Interviewer: A phenylalanine sits on a target helix, among leucine, methionine and isoleucine side chains with charged residues nearby. It belongs to a Clostridium death-on-curing family toxin, from a type II toxin-antitoxin system.

The target sequence is MKILIYIKGWLTCNEKNLITINDLYEINKKLVTMFGGVGVGFKDENLAISAIEGCNQEVFGLELYPELEDKIAHLVFSITKNHIFLDGNKRTSAFVLNMLCKKNNIKLNIELDRVILDLSTDIIKEKDLAKLIKSFRNLD

The starting minibinder is SNYYELTDEEKERIIRENPEEIKNYLLTFMGIDPSVPPEDLSPEDRAKMKALLELYLSEVYGTYRKKQ

The two are predicted to dock like this:
């Protein structure tokens, strides 16, 4: 039946991505407007699409980022390291990290701006961020 | 994620349930020591805090609104 095919496709598309490109854009716009910067929005929209969809990448039919925390870390890494925005990449990354964790009942008790800075300067790696987030799951 | 607009009552409930957590997050995000009393914030910083609070509530507690 066509309606079931549409429902399955729609649910799969919406449930795979952590954030929509419109939400990501609007967050950056508001943060740059609040805190200042040289420009609002994406440096290259294709970089933003890659950051959002990269969390669902598969190799040989296996997800590269199978757990939620792996997906969050990869998205935040992509925003931070690939400089997907004209300005506010680190500030947007810190906001998005906290937002996604809070929405998924992961209560990070960490210095978010320090973590993002350490990620941007290679003091910690993407896998270190994923492990850090995982250390706070199940602390209810 | 997509979100819906929170009512004023929903915003007040969320703040009432998590007042210290939200305050500490907002001030820290702004680069301000969370121990700074709210009355010591400049008018500019209070305006930024209000704008950031609106964004935080909208994005953290908003839900995806699906259309058929």
């Amino acid at each position: 039946m066509k309606i079931l095919i549409y429902i399955k496709g729609w649910l799969t598309c919406n449930e795979k991505n952590l954030i929509t490109i419109n939400d990501l854009y609007e967050i950056n716009k508001k943060l740059v407007t609040m805190f200042g910067g040289v420009g609002v929005g994406f440096k290259d929209e294709n970089l933003a699409i890659s950051a959002i969809e990269g969390c669902n990448q598969e190799v040989f039919g296996l997800e590269l980022y199978p757990e939620l925390e792996d997906k969050i870390a990869h998205l935040v890494f992509s925003i931070t390291k690939n400089h997907i925005f004209l300005d506010g990449n680190k500030r947007t990354s810190a906001f998005v990290l906290n937002m996604l964790c809070k929405k998924n009942n992961i209560k990070l008790n960490i210095e978010l701006d320090r973590v993002i800075l350490d990620l941007s300067t290679d003091i910690i790696k993407e896998k270190d961020l994923a492990k850090l987030i995982k250390s706070f799951r199940n602390l209810d | 994620s997509n979100y819906y607009e929170l009512t004023d009552e929903e915003k007040e409930r969320i703040i009432r349930e998590n007042p210290e957590e939200i305050k500490n997050y907002l001030l820290t995000f702004m680069g301000i020591d969370p121990s700074v009393p709210p009355e010591d914030l400049s008018p500019e910083d209070r305006a930024k805090m209000k704008a950031l609070l609106e964004l935080y509530l909208s994005e953290v507690y908003g839900t995806y609104r699906k259309k058929q």

How do they meet?

Designer: All structures and binding outcomes here are computed, not measured. That phenylalanine is target F95, touched by binder F29 on helix 2 and by L52, L55 and E59 on helix 3. This design is the initial reference, and every mutation is on the binder.

Interviewer: What does I15G+A51E do?

Designer: Predicted binding is sharply reduced, with no reliable pose. A51 rests against target M34, while I15 has no lasting target contact. Glycine could loosen helix 1, but the two effects are not separated.

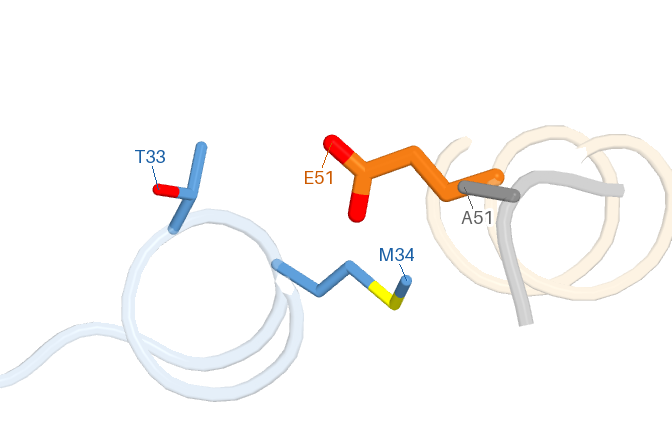
A51E on the earlier pose near target T33 and M34, with the old side chain gray, the new orange and target residues blue. Dashes in these pictures mark polar contacts in a single prediction; the text counts only contacts that most of the models share.

Interviewer: And L55F+Y64F?

Designer: The calculation strongly disfavors it and cannot place the binder confidently. L55 lies against target K30, L31, M34 and F95, whereas Y64 makes no consistent contact. Which mutation is responsible is unclear.

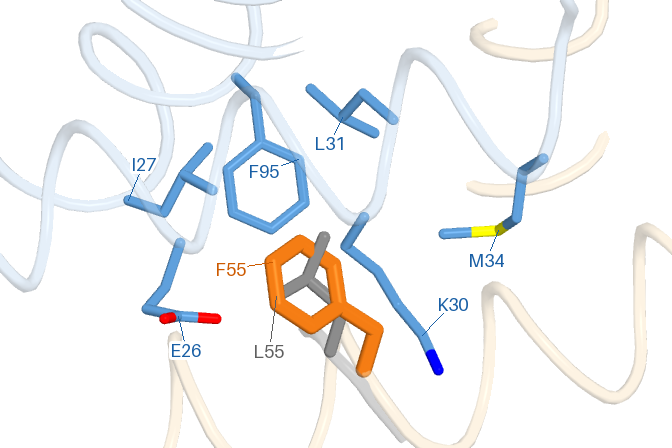
L55F with target K30, L31, M34 and F95.

Interviewer: How about Y25F+A51E+E59K?

Designer: The modelled interface improves, making this the reference. Binder E59 sat near the like-charged target D23; lysine forms a salt bridge there and keeps the contacts with target I27, F95 and M99. F25 adds target F95 and L112 to its N98 contact, and E51 still touches M34. Relieving the repulsion plausibly helps, though no mutation is isolated.

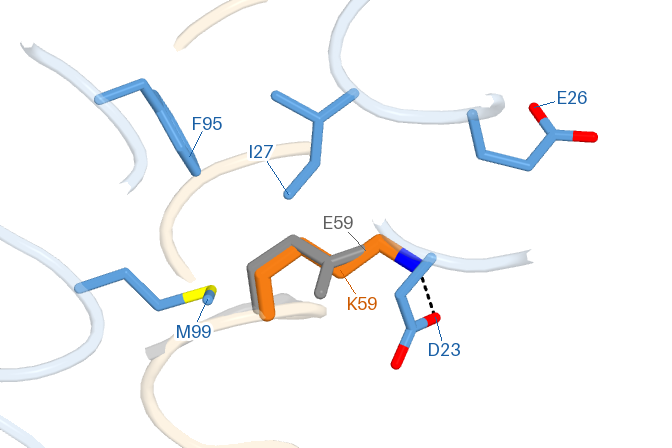
E59K with target D23, I27, F95 and M99.

Interviewer: What happens with F25W+F29N?

Designer: It is heavily disfavored by the calculation, and no dependable pose emerges. Binder F29 nestles among target L31, F35, R91, A94 and F95, a largely nonpolar patch that small, polar asparagine probably cannot fill. Tryptophan may also crowd target N98.

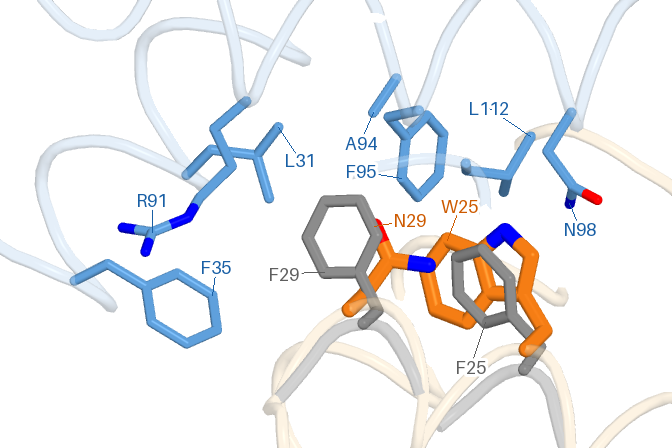
F29N and F25W on the earlier pose, with target F35, F95, N98 and L112.

Interviewer: And F29W+L55M?

Designer: Predicted binding is greatly reduced, leaving the pose uncertain. Both replacements are hydrophobic and both old residues touch target L31 and F95, so shape may matter as well as greasiness.

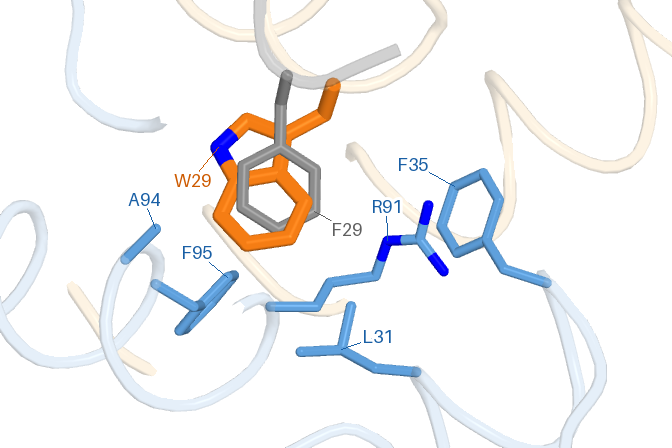
F29W with target L31, F35, R91, A94 and F95.

Interviewer: What about L52D+L55R?

Designer: The modelled interface deteriorates severely, with no trustworthy placement. Both leucines cover target F95, and burying charges against that ring is likely costly.

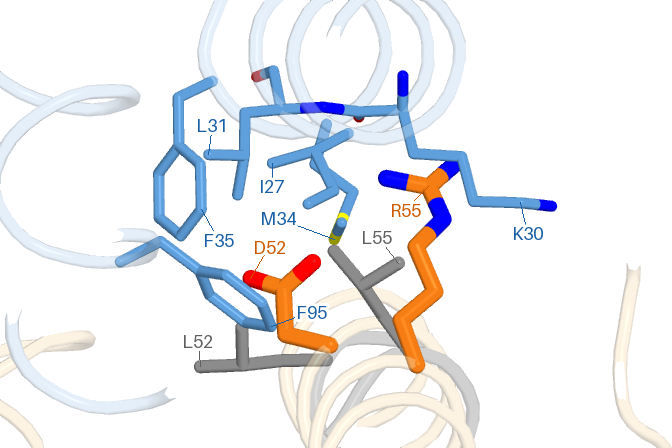
L55R and L52D on the earlier pose, with target L31, M34 and F95.

Interviewer: How does Y64T+Q68W fare?

Designer: Predicted binding is reduced. Neither original residue holds a steady contact; T64 only grazes target K103, and W68, at the chain's end, gains nothing. The contacts do not explain the loss.

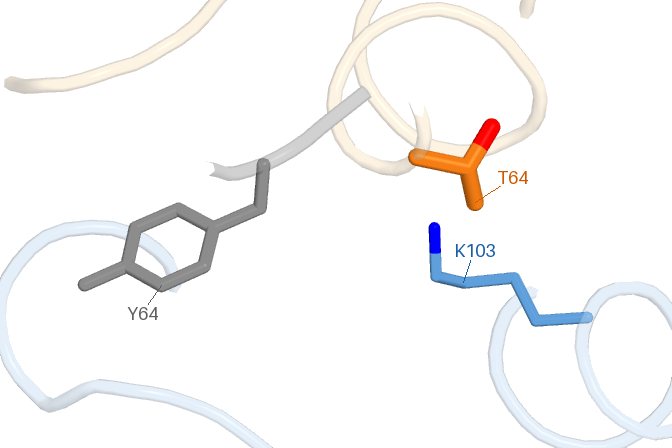
Y64T near target K103, with the old binder laid onto the new pose.

Interviewer: And L27Q+Y56L?

Designer: The calculation favors this mutant, which becomes the reference. Binder position 27, previously without a stable partner, hydrogen-bonds to target D113. Y56 only brushed the target, but leucine settles against F95, M99 and K102, perhaps fitting more snugly. Binder N24 and T28 also reach target L112, and E21 hydrogen-bonds to target N98, although F25 loses its packing against F95 and N98.

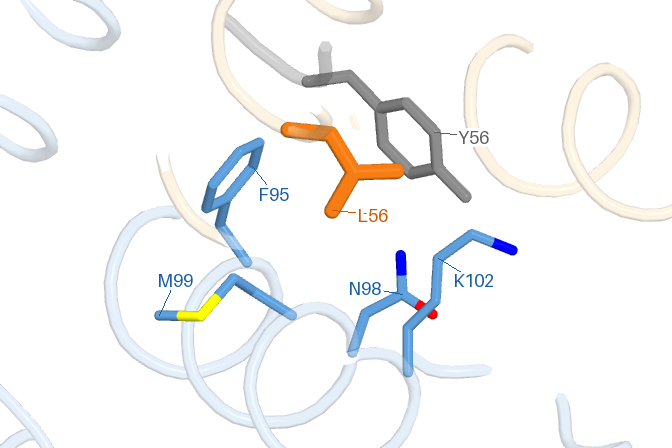
Y56L with target F95, N98, M99 and K102.

Interviewer: What does E51Q+L52I give?

Designer: A large drop in predicted binding, and no convincing pose. Binder E51 touches target M34, and L52 touches M34 and F35. Isoleucine branches close to the backbone and may fit poorly, but the lost charge could also matter.

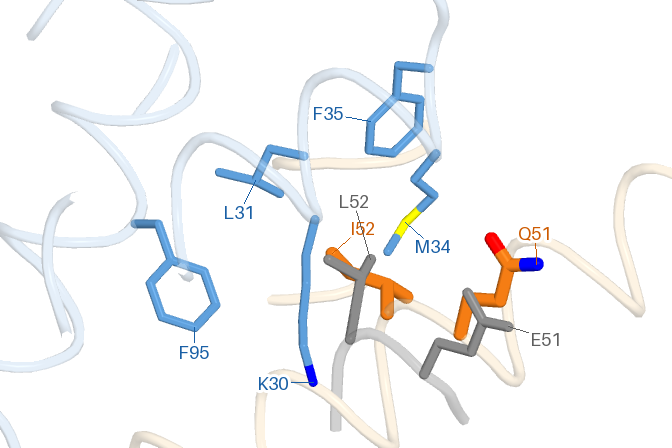
L52I and E51Q with target K30, M34, F35 and F95.

Interviewer: And L55Y+K59D?

Designer: The modelled interface deteriorates greatly. Y55 keeps target K30 and F95 and adds I27, but D59 loses the salt bridge to target D23 and all steady contact. The pose shifts, pulling binder V60 off target M99, K102 and K103. I suspect renewed repulsion from D23.

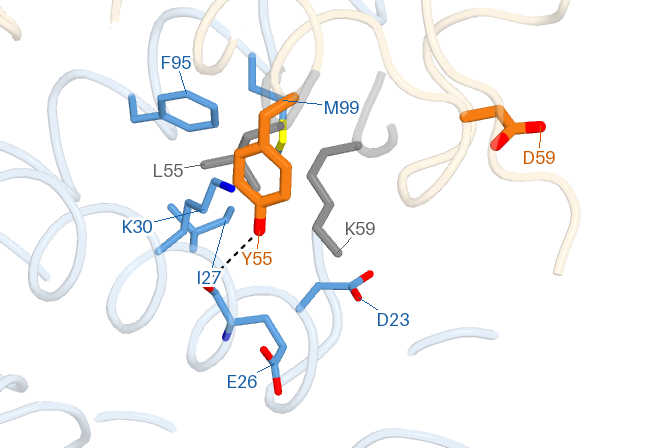
L55Y and K59D with target D23, I27, K30 and F95.

Interviewer: How about K48E+E51N?

Designer: This is strongly disfavored by the calculation, which finds no secure pose. Binder K48 leans on target F35, and E51 on M34. Shorter polar side chains may cover these nonpolar residues less well.

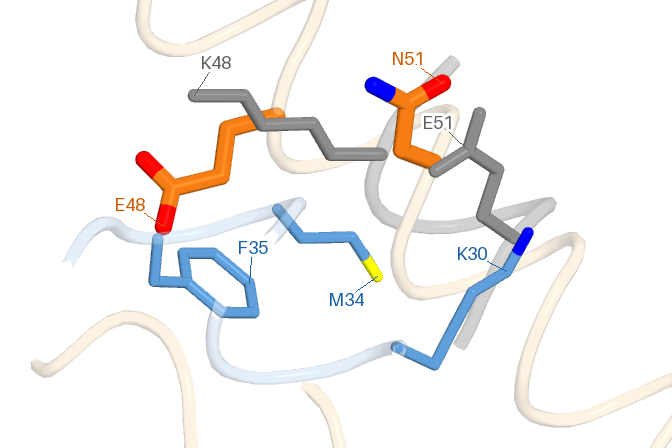
E51N and K48E on the earlier pose, with target K30, M34 and F35.

Interviewer: And E21L+K48R+E51V?

Designer: Predicted binding falls steeply, and the placement is unresolved. Leucine cannot make binder E21's salt bridge to target K102 or its hydrogen bond to N98. The contacts with target F35 and M34 are also at stake, so the blame cannot be assigned.

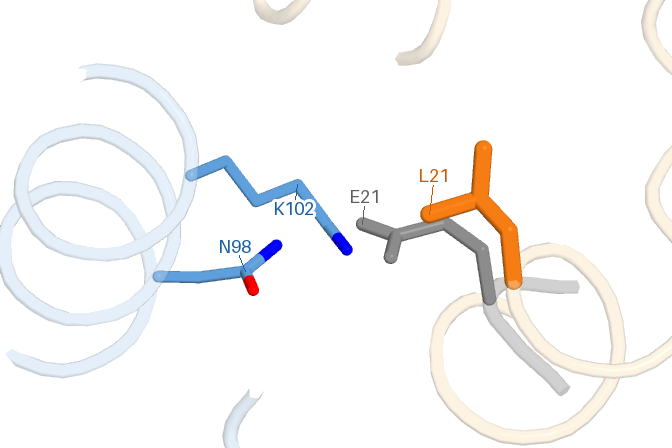
E21L with target N98 and K102.

Interviewer: What about T28V+L55F?

Designer: Predicted binding is improved, and this is now the reference. V28 stays against target L112 and D113, giving up threonine's hydrogen bond to the D113 backbone. F55 keeps target K30 and F95 and adds I27, which binder K59 releases, while binder L52 trades target M34 for F95. L55F fared badly earlier, so its effect seems to depend on the accompanying mutation or the surrounding design.

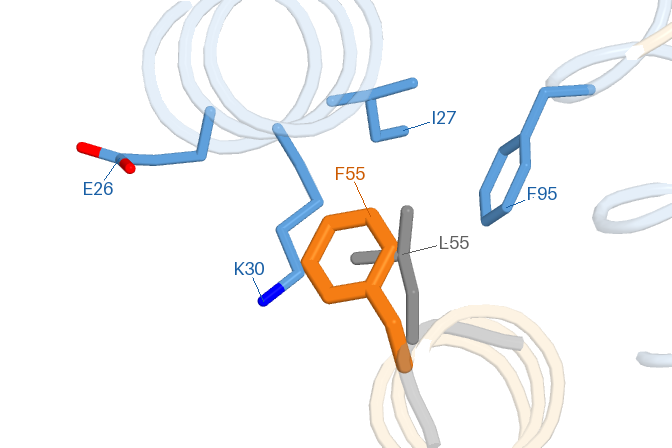
L55F with target E26, I27, K30 and F95.

Interviewer: And L52H+L56I?

Designer: The calculation disfavors it by a wide margin, yielding no firm pose. These leucines flank target F95, with L52 also on F35 and L56 on M99 and K102. A polar ring and a differently branched chain may disrupt that fit.

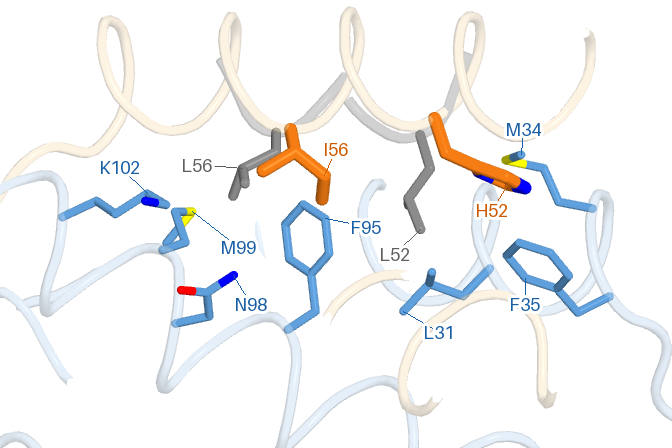
L56I and L52H on the earlier pose, with target F35, F95, M99 and K102.

Interviewer: What does E20K+E51R do?

Designer: The modelled interface deteriorates. Binder E51 now has a salt bridge to target K30; arginine loses it and only skims M34. Position 20 hardly reaches target N109 either way, so the charge reversal at 51 is the likelier cause.

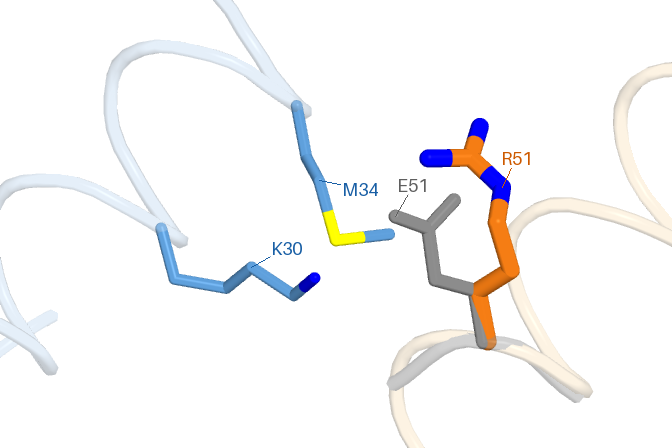
E51R with target K30 and M34.

Interviewer: And F25Y+K59R?

Designer: It is favored by the calculation and becomes the reference. F25 only grazed target N98, whereas the restored tyrosine packs against it and forms a hydrogen bond. R59 keeps the salt bridge to target D23 and the M99 contact, while binder Q27 loses its hydrogen bond to target D113. The new bond to N98 may help, but arginine could contribute too.

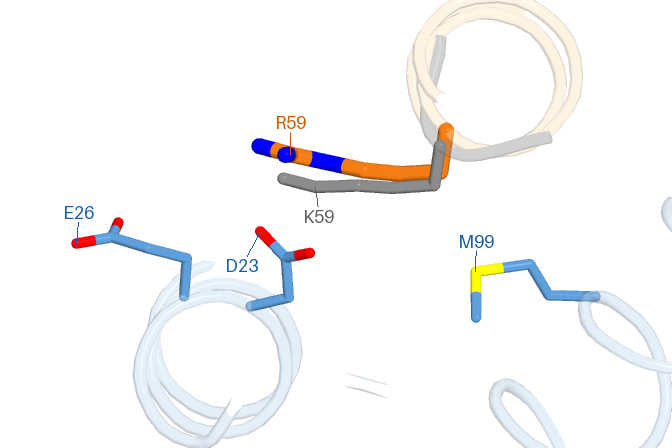
K59R with target D23, E26 and M99.

Interviewer: Which design is best overall?

Designer: That one, carrying L27Q+T28V+A51E+L55F+Y56L+E59R relative to the start. Its predicted binding is greatly improved, and its modelled interface is confident.

Its sequence is SNYYELTDEEKERIIRENPEEIKNYLQVFMGIDPSVPPEDLSPEDRAKMKELLEFLLSRVYGTYRKKQ

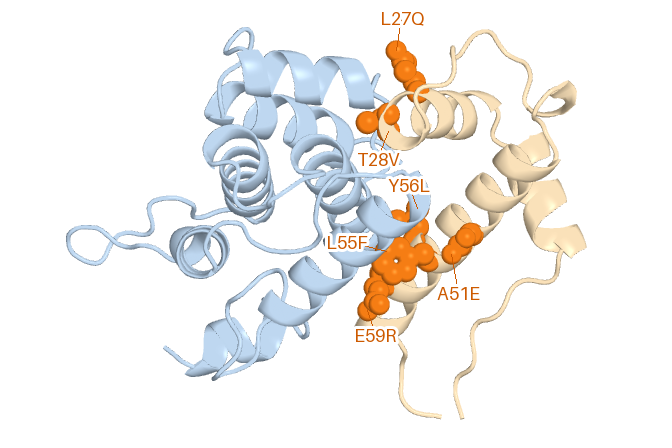
The final complex, with the target pale blue, the binder pale orange and side chains that differ from the start as orange spheres.

Interviewer: What does this target want from a binder?

Designer: The predictions favor a closely fitted hydrophobic core around target F95: phenylalanine at binder 29, leucines at 52 and 56 and, in this setting, phenylalanine at 55. Around it, binder K48 and M30 cover target F35, V28 meets L112, and V60 meets M99.

At the rim they favor complementary charges: arginine or lysine at binder 59 for target D23, glutamate at 51 for target K30, and glutamate at 21 for target K102. Binder Y25 supplies a hydrogen bond to target N98.

They disfavor mutants with an acid at 59, a base at 51, polar residues in the core, or reshaped side chains at 29 and 52. Because the mutations come in groups, each single preference remains an inference.